# Nanobody edits against a Pseudonocardia transposase domain protein

A tyrosine lies on a strand of the target, close to a tryptophan, offering both an aromatic face and hydrogen bonding. The target is the Transposase IS111A/IS1328/IS1533 N-terminal domain-containing protein from Pseudonocardia, possibly a single domain of it, and the binder is a 119-residue nanobody. All structures are predictions, and the binding outcomes are computed from them rather than measured.

Target sequence: MVDVATHAGERTFEVVAWLSERHLVLYVPEIEAATTAAAMPDAEDAARSLIVDLTGLDPAAVRCEIRLGRARGGLGGPPLPAV

Starting nanobody: QVQLAETGGGLVQPGGARTLSCAASESILRFLFMGWYRQAPGKPRELVAEISSDGSTEYGDSLKGRFTISRDNAANTVNLQMNNLAPEDTALYYCNAMRVRNFVVRNYWGQGTQVTVSS

The two are predicted to dock like this:
């Protein structure tokens, strides 16, 4: 089977995934945004939804390349406000 | 730079209700989490409610059932509906937003809005 529509016009987004306490975090550097998913089987759909919401692209045109990684800085809760 | 503006604080009677609103200077869809924290005098800051960019929510342990967090994408706000308020809910309420940008976690805070529950 040749799926020309899947290859033609597709936009590929890198997705960086990591676990943080209670969340699988999915960061998409190209759009400077991140979301969460319950587990890795849900990750591609969650990342695609974020990308579609922010870019307006056709969901069928979005391809995600998910890799393990992390961002710098902790997700362990915001610091207390001053005073 | 991201700015967060809280509204909706003030004096309220016990048993009353109030909605806090947090307006963001950027699309709220870009934040991994947005939420509300509170701090009463002499007490540590505590989570009230948190909503992720995918719409999932989390609440502080003692606050479930009375408070509801929601997003309004059209208004670009995150709202906290507080019901059946009691004096122990008196606190300074802060909006918080967290995003990842250029592989760095960034946190943003509003100035806080005071909610005072008195009889």

Numbering is sequential along each chain, not an antibody scheme. Edits are always to the binder, and each variant is built on and compared with the running best, initially the starting design.

At the start, CDR3 lies against target W18, Y27 and the loop around R72. CDR1 and CDR2 cover the target's A34–T36 strand and nearby helices, while the framework meets target P78.

## V100→I and F103→R

Together, these CDR3 edits are predicted to be severely damaging. Binder V100 originally packs against target W18 and Y27. Binder F103 rests on target Y27 and P29 and hydrogen-bonds through its backbone to Y27 and R72. The variant has no reliable pose, so its new contacts are unknown. Placing a charge on a hydrophobic patch is the likelier cause, although neither edit is isolated.

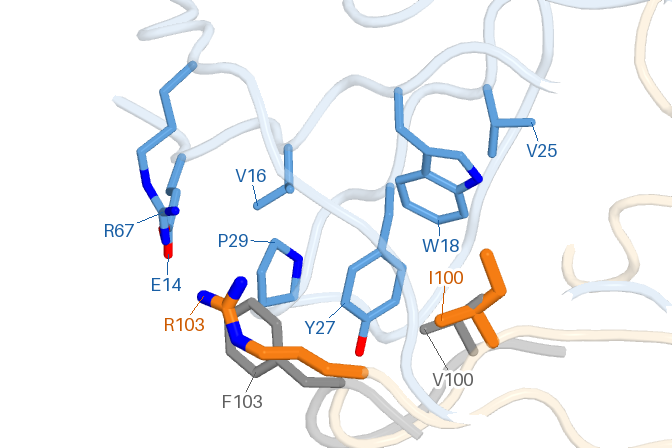
V100→I and F103→R near target W18, Y27 and P29, with old side chains gray, new ones orange and target residues blue. Only one of the repeated predictions is pictured each time, with dashes for its possible hydrogen bonds; the text goes by what most predictions agree on, which may be fewer bonds.

## S52→P and S53→A

This CDR2 pair is predicted to be neutral. Binder S52 hydrogen-bonds to target T36, and S53 to T35 and the A34 backbone. Those bonds disappear with the hydroxyls, but P52 packs against target H23 and A53 stays against T35. Nonpolar contact may compensate for the lost bonds. The starting design remains the running best.

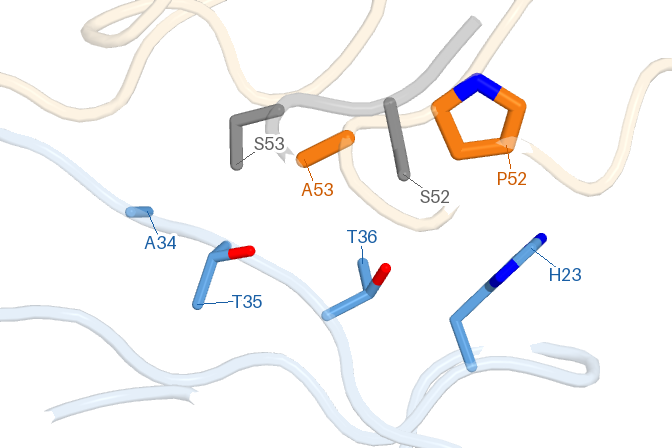
S52→P and S53→A beside target H23, A34, T35 and T36.

## S27→T and F103→L

Predicted affinity is far lower with these edits in CDR1 and CDR3, and no dependable pose emerges. Binder S27 only grazes target L54, whereas F103 is closely engaged with target Y27 and P29. Leucine keeps the hydrophobicity but lacks the flat ring, which suggests that shape matters here.

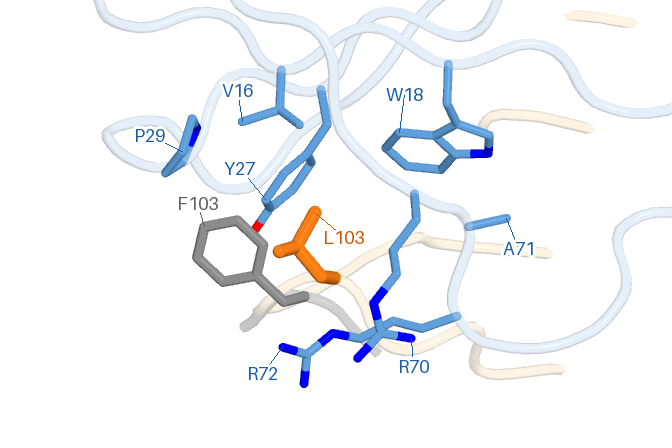
F103→L with target Y27, P29 and R72.

## R30→K and N102→S

These edits, in CDR1 and CDR3 respectively, are predicted to be tolerated, with no clear gain. Binder R30 hydrogen-bonds to the target I31 backbone and packs against L54, while K30 merely brushes E32 and A33. Binder S102 keeps the backbone bond that N102 makes to target Y27 and adds one to E32. Loss and gain may cancel, or both may be minor. Neither edit is kept.

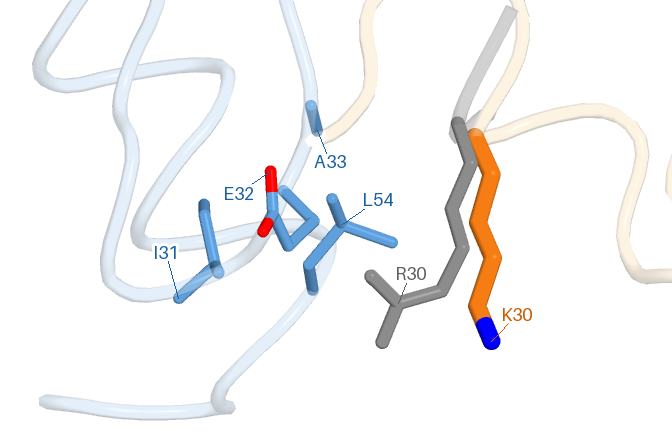
R30→K near target I31, E32, A33 and L54.

## S53→H and V104→E

The predicted effect of this CDR2 and CDR3 pair is positive. Binder H53 gives up serine's bond to the target A34 backbone, but still bonds to and packs against T35, and its larger ring reaches helical L50. Binder V104 hardly meets target A71 and R72, whereas E104 lies along R72 and forms a salt bridge with it. Nearby, binder V100 gains contact with target A34, and V105 with G74.

Either the longer reach or the charge pairing could account for the gain. Both edits are carried forward as the new running best.

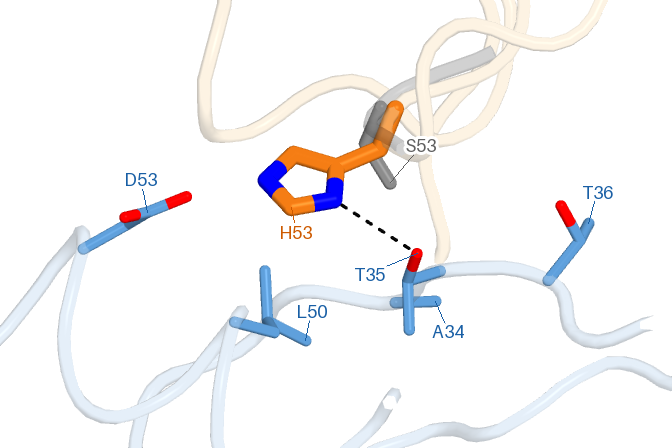
S53→H with target A34, T35 and L50.

## L29→A and V100→I

Editing CDR1 and CDR3 in this way is predicted to improve binding. In the running best, binder L29 only skims target L50, D53 and L54, so alanine gives up little. Binder I100 keeps valine's contacts with target W18 and Y27 and packs against A71 instead of A34, while binder V105 loses its contact with G74. The extra carbon may fill this hydrophobic site better, though L29→A could also contribute.

This variant becomes the running best. It also points to F103→R as the probable problem when V100→I first appeared.

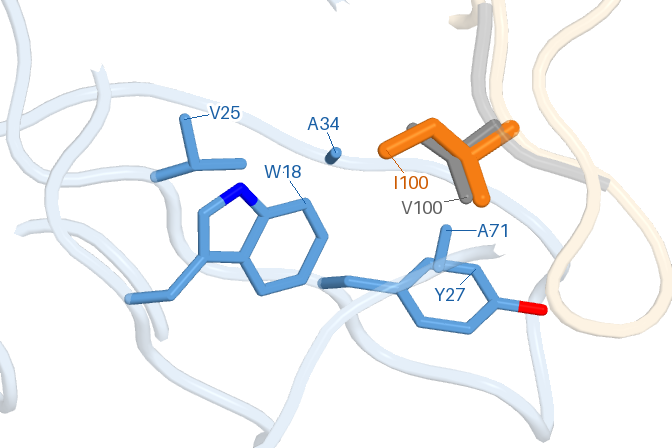
V100→I among target W18, Y27, A34 and A71.

## H53→T and D54→A

These CDR2 edits are predicted to be deleterious. Binder T53 packs against target T35 and bonds to the A34 backbone, but lacks histidine's bond to T35 and its reach to L50. Binder D54 bonds to and packs against target T36, which A54 scarcely touches. A new contact between binder A29 and target L54 apparently cannot offset the looser hold on the threonine pair.

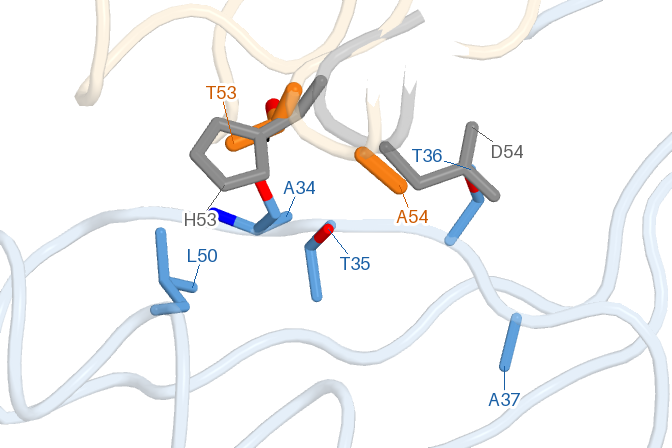
H53→T and D54→A beside target A34, T35, T36 and L50.

## A29→L and F31→L

Predicted affinity is lower with this CDR1 pair. The restored binder L29 packs against target L54, while L31 loses even the faint contact that F31 has with target A34. CDR3 contacts change too: binder I100 moves from target A71 to A34 and R101 loses its salt bridge to E32, although N102 gains a backbone bond to E32 and M98 meets P78. The cost may therefore be indirect, arising from how CDR1 supports CDR3.

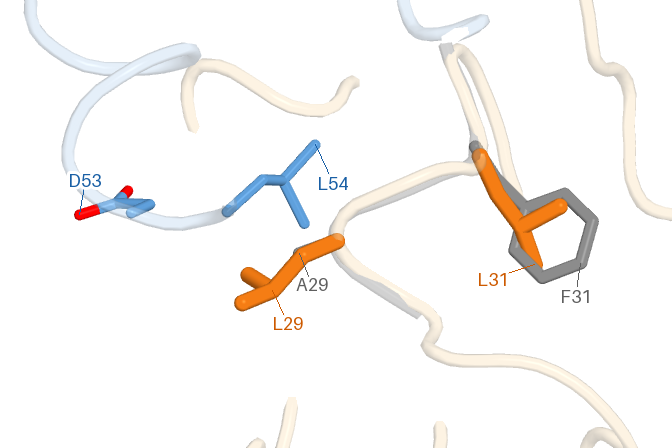
A29→L and F31→L with target D53 and L54.

## I100→V and V105→D

This CDR3 pair is predicted to impair binding greatly. Binder V100 again contacts target A34 instead of A71. Binder V105 packs against target G73 and L75 and shares a backbone hydrogen bond with R72, and D105 abandons all of this to bond with W18 and S20. The pose shifts: the framework gains contact with target L75, but binder Y37 leaves P78 and R30 leaves I31 and L54.

Valine at 100 is compatible with the original pose, so the likelier cause is a carboxylate in a position suited to nonpolar packing.

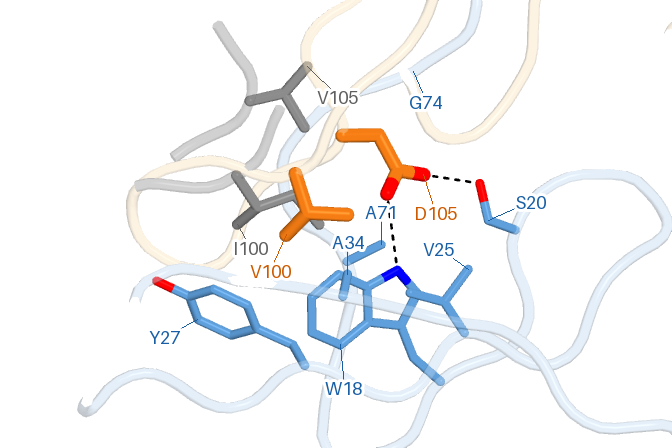
I100→V and V105→D with target W18, S20, Y27 and A71.

## H53→S and F103→R

The predicted effect of these CDR2 and CDR3 edits is strongly negative, with no trustworthy pose. They remove the binder rings that meet target T35 and L50, and Y27 and P29, respectively. Since the starting design docks with S53, suspicion falls on R103, whose flexible, charged side chain is a poor substitute for phenylalanine.

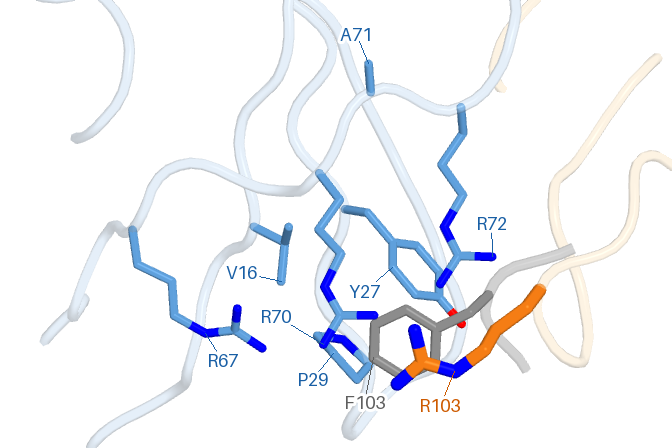
F103→R near target Y27, P29, R67 and R72.

## R101→E and F103→L

Both edits lie in CDR3, and together they are predicted to be highly deleterious. Binder R101 packs against target E32 and forms a salt bridge with it, so glutamate would bring like charges together. The F103 ring is also removed from target Y27 and P29. No convincing pose remains to show which loss matters more.

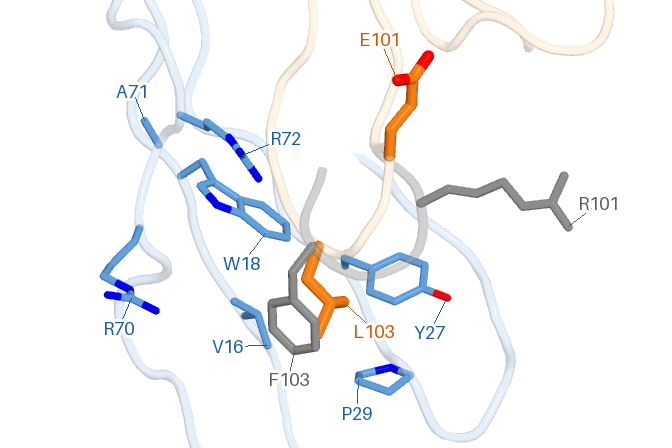
R101→E and F103→L with target W18, Y27, P29 and R72.

## F31→M and I100→V

These CDR1 and CDR3 edits are predicted to impair binding. Binder M31, like F31, only grazes target A34, and V100 keeps W18 and Y27 but trades A71 for A34. Elsewhere, binder N107 gains contact with target P79 and E58 stops packing against R22. The result fits a preference for isoleucine at 100, but F31 could also have a structural role that its target contacts do not reveal.

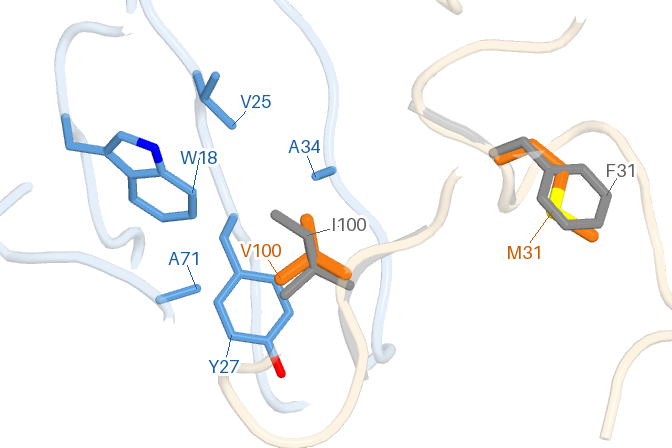
F31→M and I100→V with target W18, Y27, A34 and A71.

## R99→K and F103→L

Predicted affinity is much lower for this CDR3 pair, which yields no credible pose. Binder R99 hydrogen-bonds to the target E32 backbone, and lysine keeps the charge with fewer ways to donate such a bond. F103→L has now accompanied loss of the pose alongside three different edits, making the missing ring on target Y27 and P29 the simplest explanation.

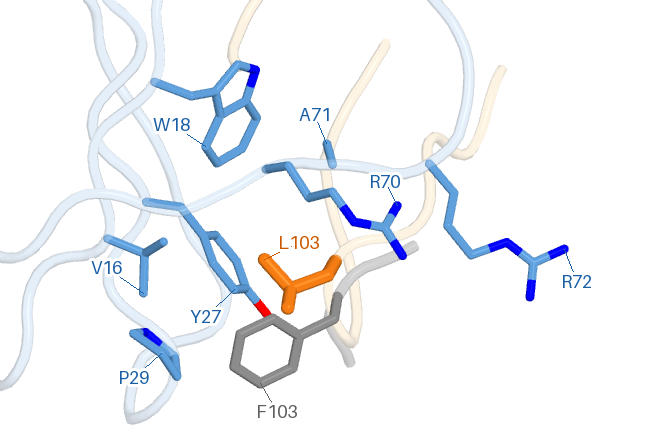
F103→L beside target Y27, P29 and R72.

## F33→S and H53→Y

This CDR1 and CDR2 pair is predicted to be very damaging. Binder F33 packs against target H23 and T36, whereas the small S33 makes no lasting contact. Binder Y53 still packs against target T35 and L50, and hydrogen-bonds to target D53 instead of T35. Despite scattered new contacts, binder E50 loses a salt bridge to target R22, E58 its packing on R22, and D54 its packing on T36. The missing F33 ring plausibly loosens this region, though tyrosine's bulk may contribute.

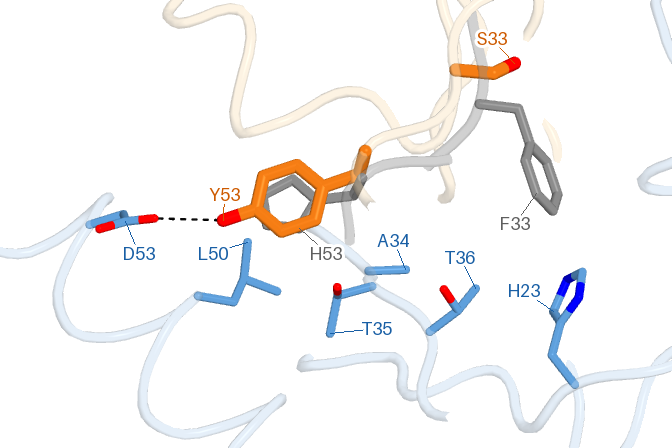
F33→S and H53→Y with target H23, T35, T36, L50 and D53.

## F33→Q and M98→F

The predicted effect is sharply negative for these CDR1 and CDR3 edits. Binder Q33 fails to replace phenylalanine against target H23 and T36. Binder M98 packs against target L75, but the bulkier F98 meets L80 and P81 in a shifted pose. Binder Y37 moves from target P78 to V83, H53 leaves L50, and E50 again loses its salt bridge to R22. That repeated loss suggests F33 helps seat CDR2, although F98 may drive the shift.

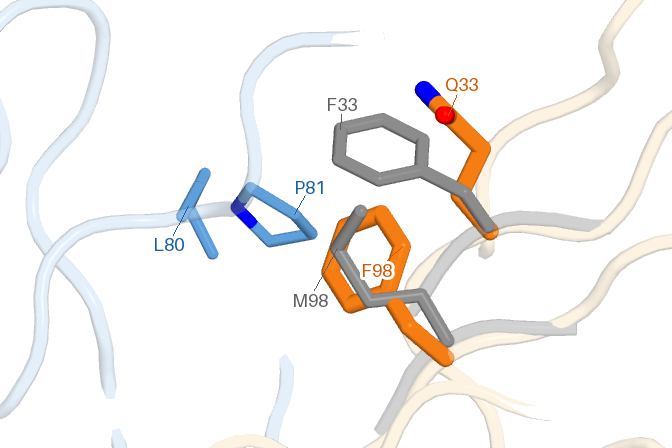
F33→Q and M98→F with target L80 and P81, the old binder laid onto the new pose.

## S56→G and I100→T

These edits in CDR2 and CDR3 are predicted to impair binding severely, leaving no reliable pose. Binder S56 has only marginal contact with target H23, while I100 packs among W18, Y27 and A71. Threonine is branched like valine and isoleucine, both of which dock, so its hydroxyl probably suits this nonpolar site poorly. Added flexibility from glycine cannot be excluded.

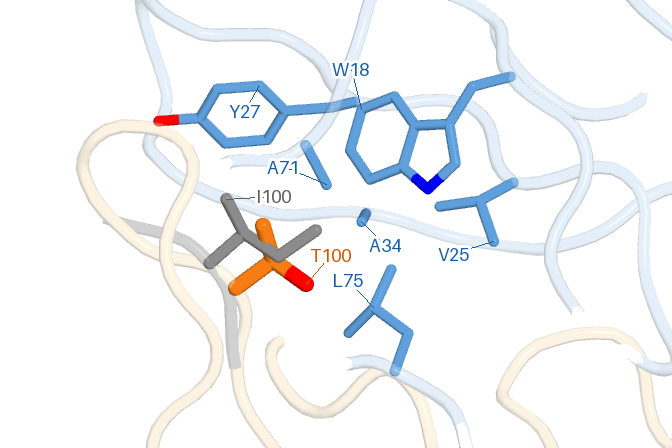
I100→T among target W18, Y27, A34 and A71.

## The overall best design

The best design carries L29→A, S53→H, V100→I and V104→E. Its predicted affinity is far higher than the starting design's, and its modelled interface is moderately confident.

Final nanobody: QVQLAETGGGLVQPGGARTLSCAASESIARFLFMGWYRQAPGKPRELVAEISHDGSTEYGDSLKGRFTISRDNAANTVNLQMNNLAPEDTALYYCNAMRIRNFEVRNYWGQGTQVTVSS

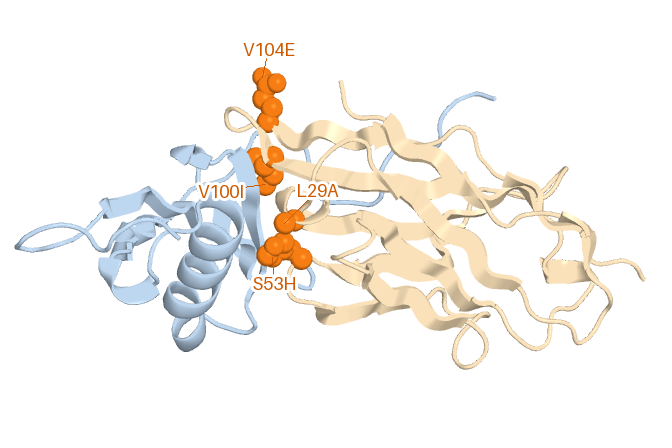
The final complex, with the target pale blue, the binder pale orange and side chains that differ from the start as orange spheres.

## What the predictions favor

The predictions favor a hydrophobic CDR3 around target Y27: phenylalanine at binder 103 against Y27 and P29, isoleucine at 100 among W18, Y27 and A71, and valine at 105 against G73 and L75. Complementary charges flank these contacts, with binder R101 facing target E32 and E104 facing R72.

At the target's T35–T36 strand, they favor phenylalanine at binder 33, histidine at 53 reaching L50, and aspartate at 54 bonding to T36. Binder E50 and E58 pair with target R22, M98 covers L75, and framework Y37 and W109 meet P78. Binder 29 can be small, and 30, 52 and 102 appear adaptable.

The main changes to avoid are replacing F103 or F33 and putting polar or charged side chains at 100 or 105. Replacing F31, enlarging M98 and reversing the charge at 101 also appear only in variants with lower predicted affinity. Because every edit comes paired with another, these preferences remain inferences.